# Antibody Fv changes against a Rhodopseudomonas toxin

The target is a Rhodopseudomonas toxin, possibly a single domain of it: MARKFRLSEQAEADLNSIWRYIASADVRAANGQIDRLTEAMDLLAEAPLAGRARPEFGAQLRSFFLRGYTIFYVVTPGGIEIARVLHERMDIDPADFS

The starting Fv, with heavy chain (HC) and light chain (LC) each numbered sequentially: VH: QVQLQESGPGLVKPSETLSLTCTVSGGSISSSFIFAGWIRQPPGKGLEWIGSIHHTGNTFYNPSLKSRVTISVDTSKNQFSLKMNSMTAADTAVYYCAREYNHLSGSYRLTRIQYIDYWGQGTLVTVSS VL: QSALTQPPSVSGAPGQRVAISCTGSSANIGASNNVHWYQQLPRTAPKLLIYGNNKRPSGVPDRFSGSQSGTSASLVITGLQPEDEADYFCQSLDNSVISLVFGTGTKVTVL

Co-folded model of the target and the binder:
């Protein structure tokens, strides 16, 4: 079976919020950004250690930056689980991952 | 049962502004994946999406109408509204308010699903000099 | 072009099968966007009939079914009843212009 990404409830809400923010100005740009984030998640599922370890936010947490957004994830037996997808200008603290 | 009810004038003079309000009962417009929208139907013709709003304030408009349309929401009253400037005879139609489901999800391909789960009964707006 | 194309009308006798096509493009149905269907009885508001290509909301009879393939979708009514005489509209998302696009509408006449 191919390795897969899985969205946490919080990550799903993050992606919907990202789409709404961009799409109110430019729907094509919003769809494009979601597609790029999805492609990155697919790549990370196949190469889970490509992201940076982020123990300051969580013991198993890793991150990957793409075009103004950071994907936060953990490695799972079947691939990865996406914990959060946050804009680069947001303040990040350990509570964002509880 | 979720119900939507339009209110506003049925007659508008050319060049004036249409103002409609939709009141939602039996359900909320403040849920994460719920949008509030407006659709119109000229007599004997098809459906045209006007625009939608999320309770967080993000608005989405049909590009052909965007320059003269404003949609707003008042979550404390479970209401949303439509204003459309510079009305002409071509704008004569039945105006529907709508509740939309809009959700992006998936586990290997993200897919956006967006459809209208509840419609208002519609209100005829006639633009006449 | 953002409108989805439907035949203007179809007809059938009670008990027969009718099919309504909904043809889009690579920017909407062909981009893997789901197709939804609405029934509009005479002088009434539309109501949701099929969502997510082929799912029926509670209260919709199983003689209504939907499907999607490529850039097109189809609504099939089997066992046609007199109360099915209505206008039917498909709807999808268009990735190139705006989020909602409707079909041109099909009038179903029961003979």
């Amino acid at each position: 079976m191919a390795r897969k990404f899985r969205l946490s409830e919080q990550a799903e809400a993050d992606l919907n919020s990202i789409w709404r923010y961009i799409a109110s100005a430019d729907v094509r740009a919003a769809n494009g950004q979601i597609d790029r984030l999805t492609e990155a998640m697919d790549l990370l599922a196949e190469a889970p250690l490509a992201g940076r370890a982020r123990p300051e936010f969580g013991a198993q947490l890793r991150s990957f930056f793409l075009r103004g957004y950071t994907i936060f994830y953990v490695v799972t037996p079947g691939g990865i689980e996406i914990a959060r997808v946050l804009h680069e200008r947001m303040d990040i603290d350990p509570a964002d991952f509880s | 049962q979720v119900q939507l009810q339009e209110s506003g004038p049925g007659l508008v003079k050319p060049s004036e502004t249409l103002s409609l309000t939709c009141t939602v009962s039996g359900g909320s417009i403040s849920s994460s994946f719920i949008f509030a929208g407006w659709i119109r139907q000229p007599p004997g013709k098809g459906l045209e999406w006007i625009g939608s709003i999320h309770h967080t304030g993000n608005t989405f408009y049909n590009p052909s109408l965007k320059s003269r349309v404003t949609i707003s929401v008042d979550t404390s009253k479970n209401q949303f509204s439509l204003k459309m400037n510079s009305m002409t005879a071509a704008d004569t139609a039945v105006y529907y308010c709508a509740r939309e489901y809009n959700h992006l999800s998936g586990s290997y391909r993200l897919t956006r699903i967006q459809y209208i789960d509840y419609w208002g009964q519609g209100t005829l707006v006639t633009v006449s000099s | 072009q953002s409108a989805l194309t439907q035949p203007p009308s179809v007809s059938g006798a009670p008990g027969q099968r009718v099919a309504i096509s909904c043809t889009g493009s690579s920017a909407n149905i062909g981009a893997s966007n789901n197709v939804h269907w609405y029934q509009q009885l005479p002088r009434t508001a539309p109501k949701l009939l099929i969502y997510g290509n082929n799912k029926r909301p509670s209260g919709v009879p199983d003689r209504f079914s939907g499907s999607q393939s490529g850039t097109s979708a189809s609504l099939v009514i089997t066992g046609l009843q007199p109360e099915d005489e209505a206008d039917y509209f498909c709807q999808s998302l268009d990735n190139s212009v705006i989020s909602l696009v409707f079909g041109t509408g099909t009038k179903v006449t029961v003979l």

Every structure and binding outcome here is a computational prediction, and none is measured.

## CDR-H1 and neighboring loops

The starting design is the first template. HC F33S replaces a CDR-H1 ring that rests against target N16. With this change introduced, predicted affinity falls sharply, and the template stays. The complex cannot be modelled reliably, which suggests that this design depends on the cover the ring gives target N16.

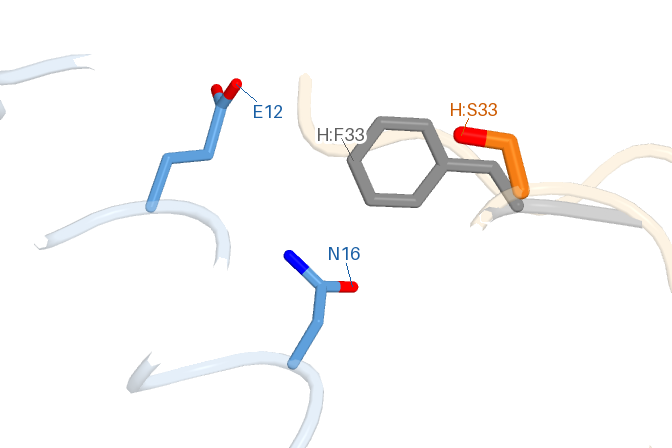
HC F33S, laid onto the earlier design's pose near target E12 and N16, with the old side chain gray, the new one orange and target residues blue. Throughout, dashed lines are the polar contacts of just the one model drawn; the discussion ignores those that don't recur across predictions.

The next candidate is HC H54F/LC I98Y. HC H54 in CDR-H2 lies against target R20, while LC I98 in CDR-L3 has no lasting contact. Following these changes, the target is predicted to be bound better, and the candidate becomes the template. HC F54 stays on target R20, and LC Y98 reaches target W19 and V27. The LC N95 backbone gains a hydrogen bond to target N31, although HC L110 leaves target I34. Phenylalanine can stack with arginine, and tyrosine may cover hydrophobic surface that isoleucine misses, but neither change is tested alone.

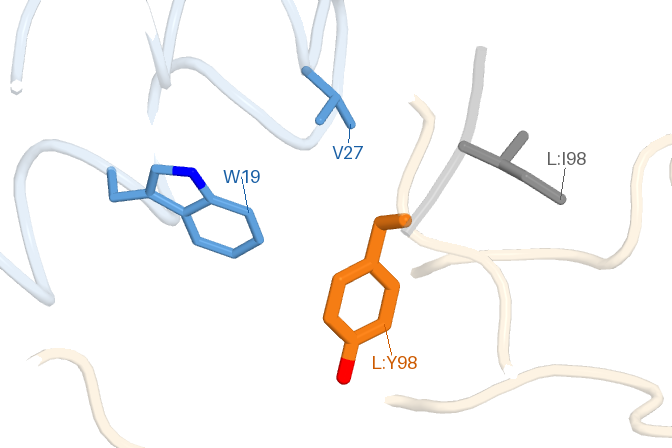
LC I98Y with target W19 and V27.

HC S32G removes a CDR-H1 side chain that only grazes target R20. Relative to the template, it makes the predicted interaction neither stronger nor weaker, and it is not kept. HC G32 hydrogen-bonds to target R20 through its backbone, so the serine side chain seems to contribute little.

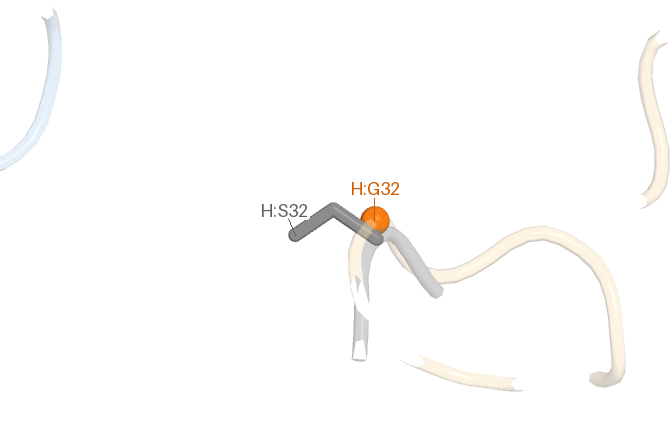
HC S32G, with no target residue close enough to be drawn.

## CDR-H3 and its surroundings

HC L104M/G106I/Y108L alters three CDR-H3 residues. HC L104 touches target I34 and makes a backbone hydrogen bond to target N16, HC G106 skims target L7 and E12, and HC Y108 leans on target K4. The mutant should bind less avidly than the template and is set aside. HC M104 keeps the leucine's contacts and adds target L15, and HC I106 settles against target L7 and E12. However, HC L108 loses target K4, and HC S105 loses its hydrogen bond to target E12. These losses may outweigh the added packing.

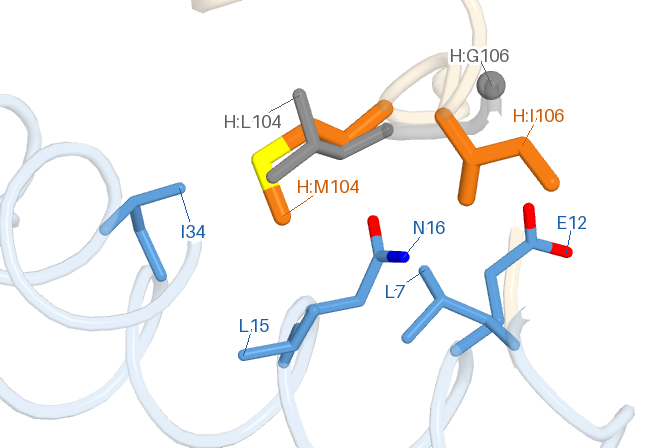
HC L104M and G106I with target L7, E12, L15, N16 and I34.

In HC S32R/F35L/Y108W, the outgoing serine brushes target R20, the CDR-H1 phenylalanine presses against that same arginine, and the tyrosine meets target K4. Built from the template, this variant is the weaker predicted binder and is dropped. HC R32 contacts target A13 and makes a backbone hydrogen bond to target R20. HC L35 no longer holds the target, and HC W108 only skims target F5 and D42. Losing two rings that lie against basic side chains is a plausible cost.

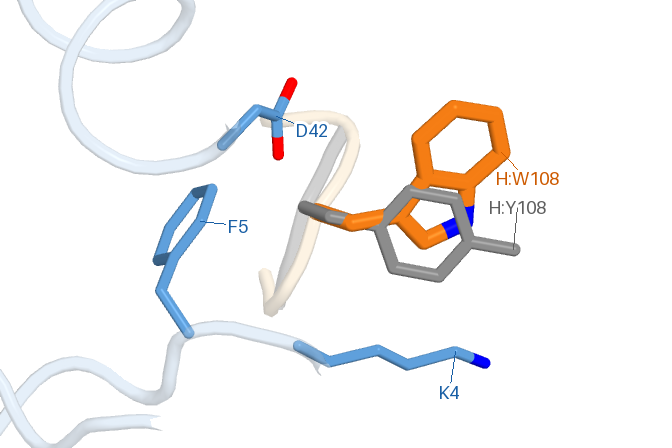
HC Y108W with target K4, F5 and D42.

HC H103W replaces a CDR-H3 histidine that hydrogen-bonds to target E12. The computed binding verdict is favorable, and this candidate becomes the template. HC W103 keeps that bond and spreads across target E12, A13 and N16, while the HC G106 backbone adds another bond to target E12. Tryptophan probably suits the site because it combines an NH donor with a broad face that covers the helix.

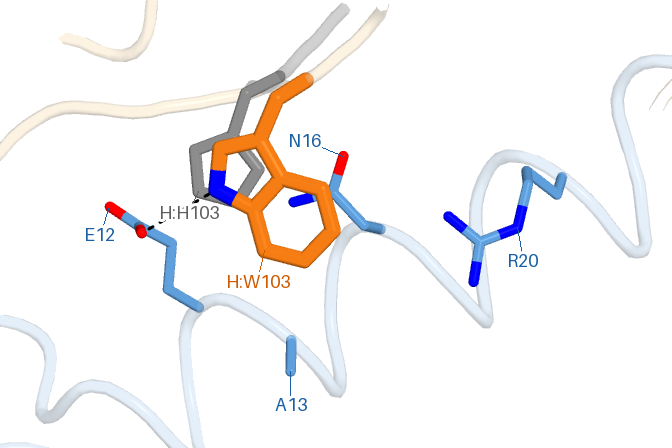
HC H103W with target E12, A13, N16 and R20.

HC N102F puts a ring at a CDR-H3 position with no consistent target contact. With it introduced, predicted affinity falls, so HC N102 stays. HC F102 meets target W19, and the pose shifts. HC S32 now lies against target R20, and HC F33 against target N16 and W19, but HC F35, F54 and N58 all lose their hold on target R20. The new ring appears to gain its contact at the expense of the cluster around that arginine.

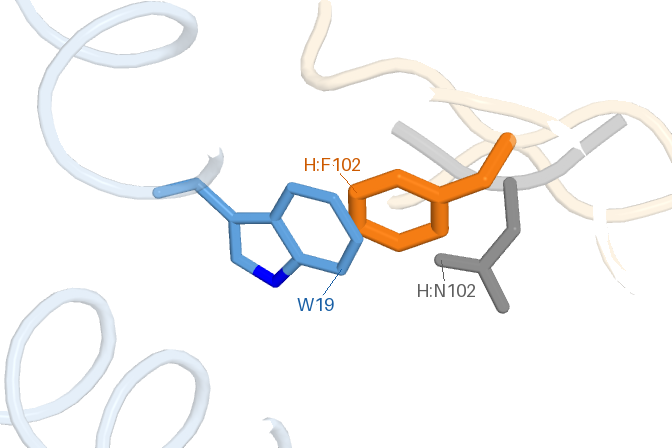
HC N102F near target W19, with the old binder laid onto the new pose.

HC L104N/LC Y98W changes the leucine that contacts target N16 and I34, along with the tyrosine on target W19 and V27. Following these changes, the target is expected to be bound far worse, and the template stands. No dependable pose emerges. A polar amide may be a poor partner for target I34, or tryptophan may crowd the light-chain site, but the two effects cannot be separated.

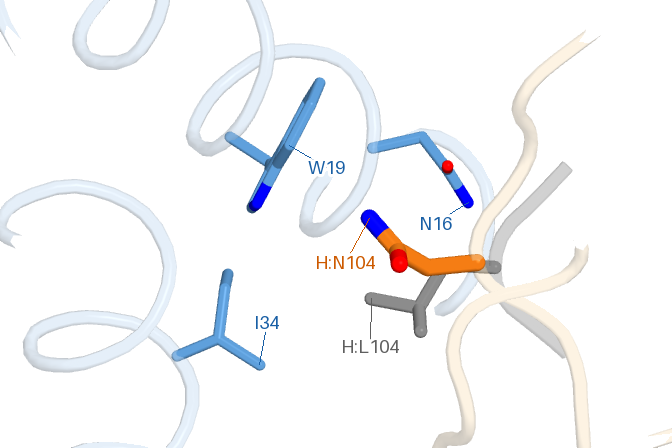
HC L104N with target N16, W19 and I34.

HC L104E/S105D/L110M changes the same leucine, the serine bonded to target E12, and a CDR-H3 leucine resting on target L7 and T38. Relative to the template, the predicted interaction is much weaker, and none of the three is kept. The binder's placement is too uncertain to assign contacts. Charge is a reasonable suspect, since glutamate would face hydrophobic target I34 and aspartate would sit beside the negative target E12.

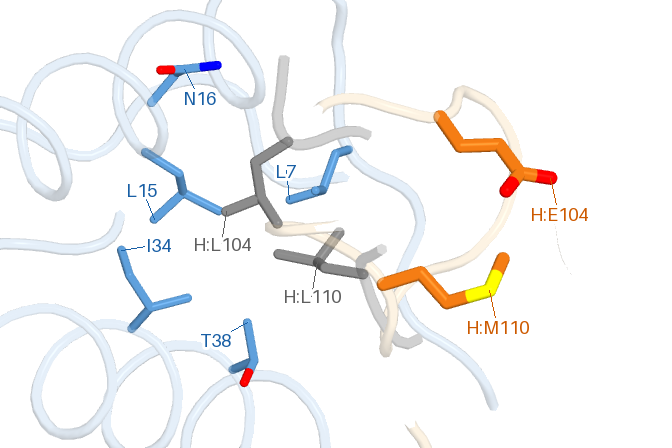
HC L110M and L104E with target L7, L15, N16, I34 and T38.

HC L104F, on its own, enlarges the residue that touches target I34 and bonds to target N16. This mutant should bind less avidly than the template, so leucine stays. HC F104 retains both contacts and adds target L15 and W19, yet HC S105 and G106 lose their hydrogen bonds to target E12, with the serine now merely touching it. The extra bulk probably displaces the loop. The HC S105 bond is also lost in the candidate containing methionine at this position.

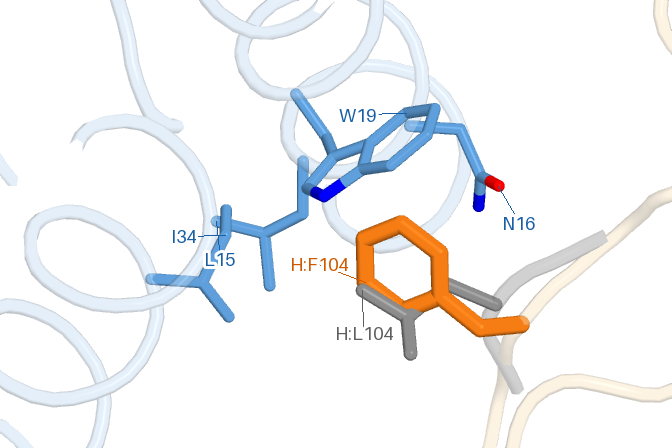
HC L104F with target L15, N16, W19 and I34.

## CDR-H2 and the loops around it

HC F60L/L110W/LC N95Y spans three loops. HC F60 in CDR-H2 covers target W19, A23, S24 and V27, HC L110 contacts target L7 and T38, and the LC N95 backbone bonds to target N31. Compared with its template, the variant is a far weaker predicted binder and is discarded. No trustworthy pose is available to explain this. Leucine may underfill the phenylalanine's site, or either new ring may be too large for its place.

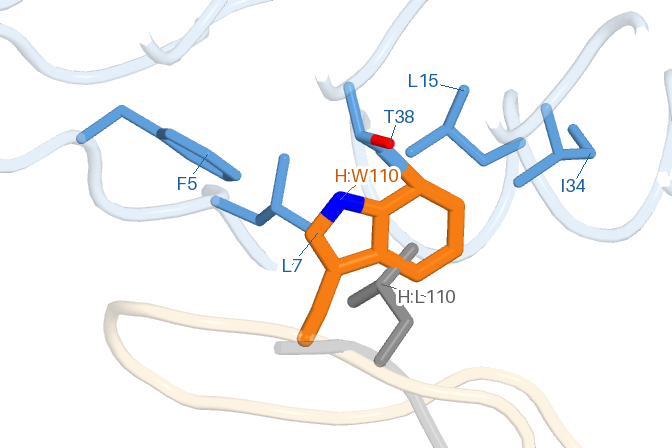
HC L110W with target F5, L7, L15, I34 and T38.

HC F60I/G106F replaces that same CDR-H2 ring and the glycine whose backbone bonds to target E12. The computed verdict is strongly unfavorable, and the template is retained. HC I60 holds target W19 and V27 but loses A23 and S24. HC F106 contacts target F5 and L7 in place of the glycine's hydrogen bond. HC T59 gains a backbone bond to target S24, while HC Y108 leaves target K4 and LC N95 loses target N31. Reduced helix coverage and a disturbed CDR-H3 could both contribute.

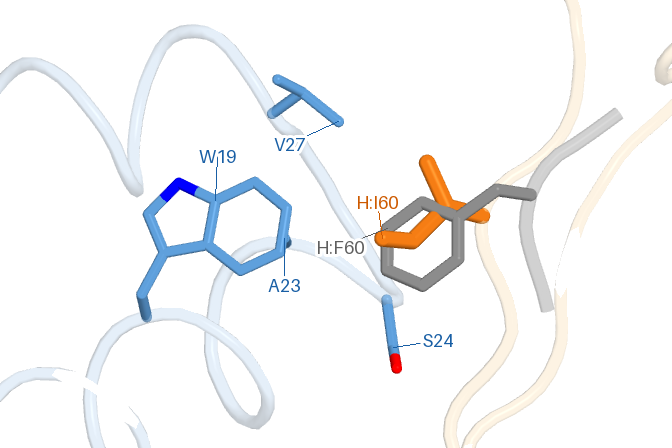
HC F60I with target W19, A23, S24 and V27.

HC F54M/F60W exchanges two CDR-H2 rings, one on target R20 and the other across target W19, A23, S24 and V27. With these introduced, predicted affinity drops steeply, and both phenylalanines stay. HC M54 still meets target R20. HC W60 hydrogen-bonds to the target A23 backbone and touches target S24, but gives up target W19 and V27. Phenylalanine seems to fit this patch better than smaller or larger residues, although every replacement comes with other changes.

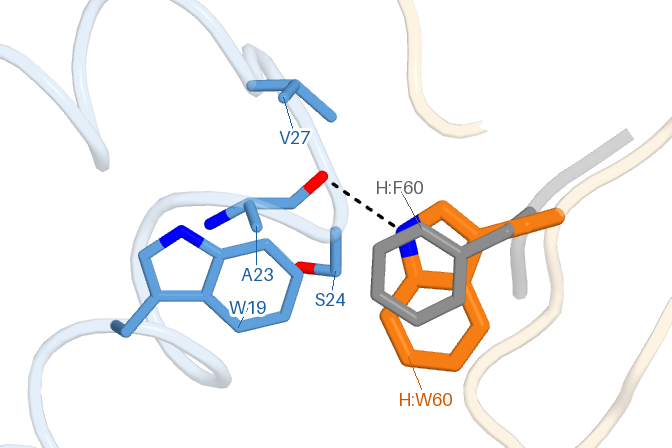
HC F60W with target W19, A23, S24 and V27.

## Along the target helix

HC W103T shrinks the residue that bonds to target E12 and covers target E12, A13 and N16. Following this change, the target is predicted to be bound far worse, so tryptophan stays. HC T103 makes only a hydrogen bond to target N16. Threonine is probably too short to reach the glutamate as histidine and tryptophan do, and it offers little surface for packing.

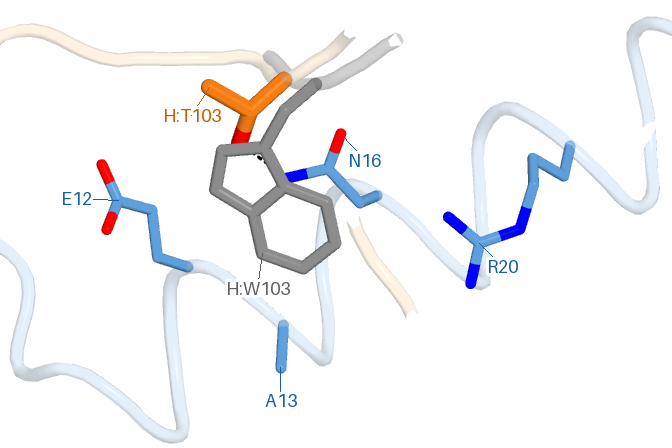
HC W103T with target E12, A13, N16 and R20.

The next candidate is HC F33S/N58G/LC S96D. In the current template, HC F33 has no persistent target contact, HC N58 in CDR-H2 bonds to the target R20 backbone, and LC S96 in CDR-L3 grazes target V27, R28 and N31. Relative to the template, these changes make the predicted interaction stronger, and all three are kept. HC S33 remains off the target, HC G58 just brushes target S24, and LC D96 keeps the serine's light contacts.

These contacts do not explain the gain, though aspartate might be attracted to target R28. HC F33S, so costly in the starting design, may be tolerated here because HC W103 now covers target N16.

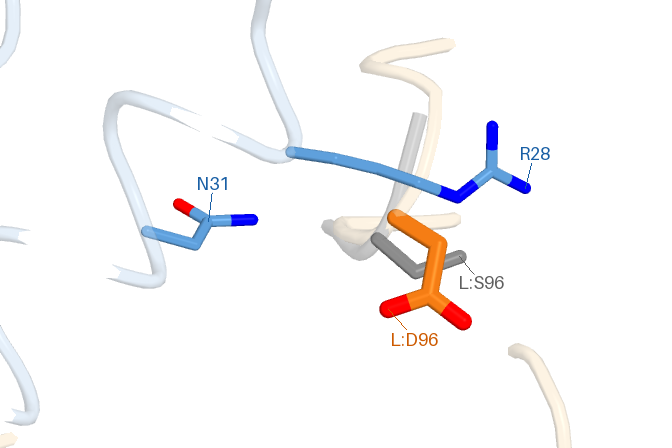
LC S96D with target R28 and N31.

## The resulting interface

The best design overall carries HC F33S/H54F/N58G/H103W and LC S96D/I98Y. It is predicted to bind far better than the starting design, and its interface is modelled with confidence.

Its sequence is: VH: QVQLQESGPGLVKPSETLSLTCTVSGGSISSSSIFAGWIRQPPGKGLEWIGSIFHTGGTFYNPSLKSRVTISVDTSKNQFSLKMNSMTAADTAVYYCAREYNWLSGSYRLTRIQYIDYWGQGTLVTVSS VL: QSALTQPPSVSGAPGQRVAISCTGSSANIGASNNVHWYQQLPRTAPKLLIYGNNKRPSGVPDRFSGSQSGTSASLVITGLQPEDEADYFCQSLDNDVYSLVFGTGTKVTVL

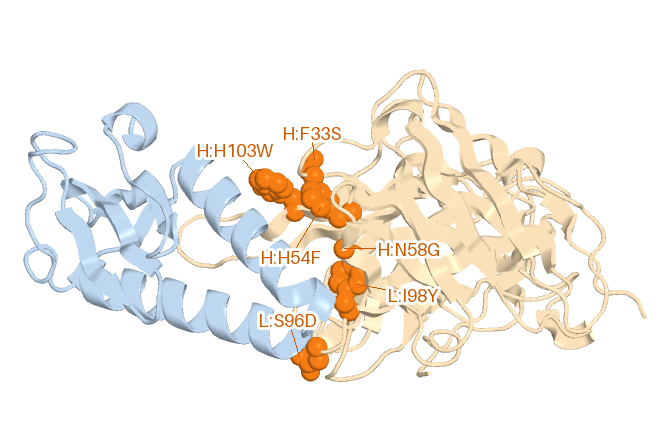
The whole final complex, with the target pale blue, the binder pale orange and side chains that differ from the start as orange spheres.

The predictions favor aromatic cover along the target's helix. HC F35 and F54 lie against target R20, which also bonds to the HC S32 backbone. HC F60 spans target W19, A23, S24 and V27, with LC Y98 reinforcing target W19 and V27 and HC R112 also meeting target W19.

At target E12, they favor hydrogen-bond donors: a broad tryptophan at HC 103, a small serine at HC 105 and the backbone of glycine at HC 106. Medium-sized hydrophobic residues suit the adjoining surface, with HC L104 on target I34 and HC L110 on target F5, L7 and T38. HC Y108 on target K4 and the LC N95 backbone bond to target N31 complete the interface.

The predictions disfavor a small residue at HC 103 and a bulky ring at HC 102 or 104. On the less direct evidence of combined changes, they also disfavor replacing HC F60, enlarging HC G106, and placing polar or acidic residues at HC 104 or an acid at HC 105. Added contacts tend not to pay when they cost the hydrogen bonds to target E12 or the packing around target R20.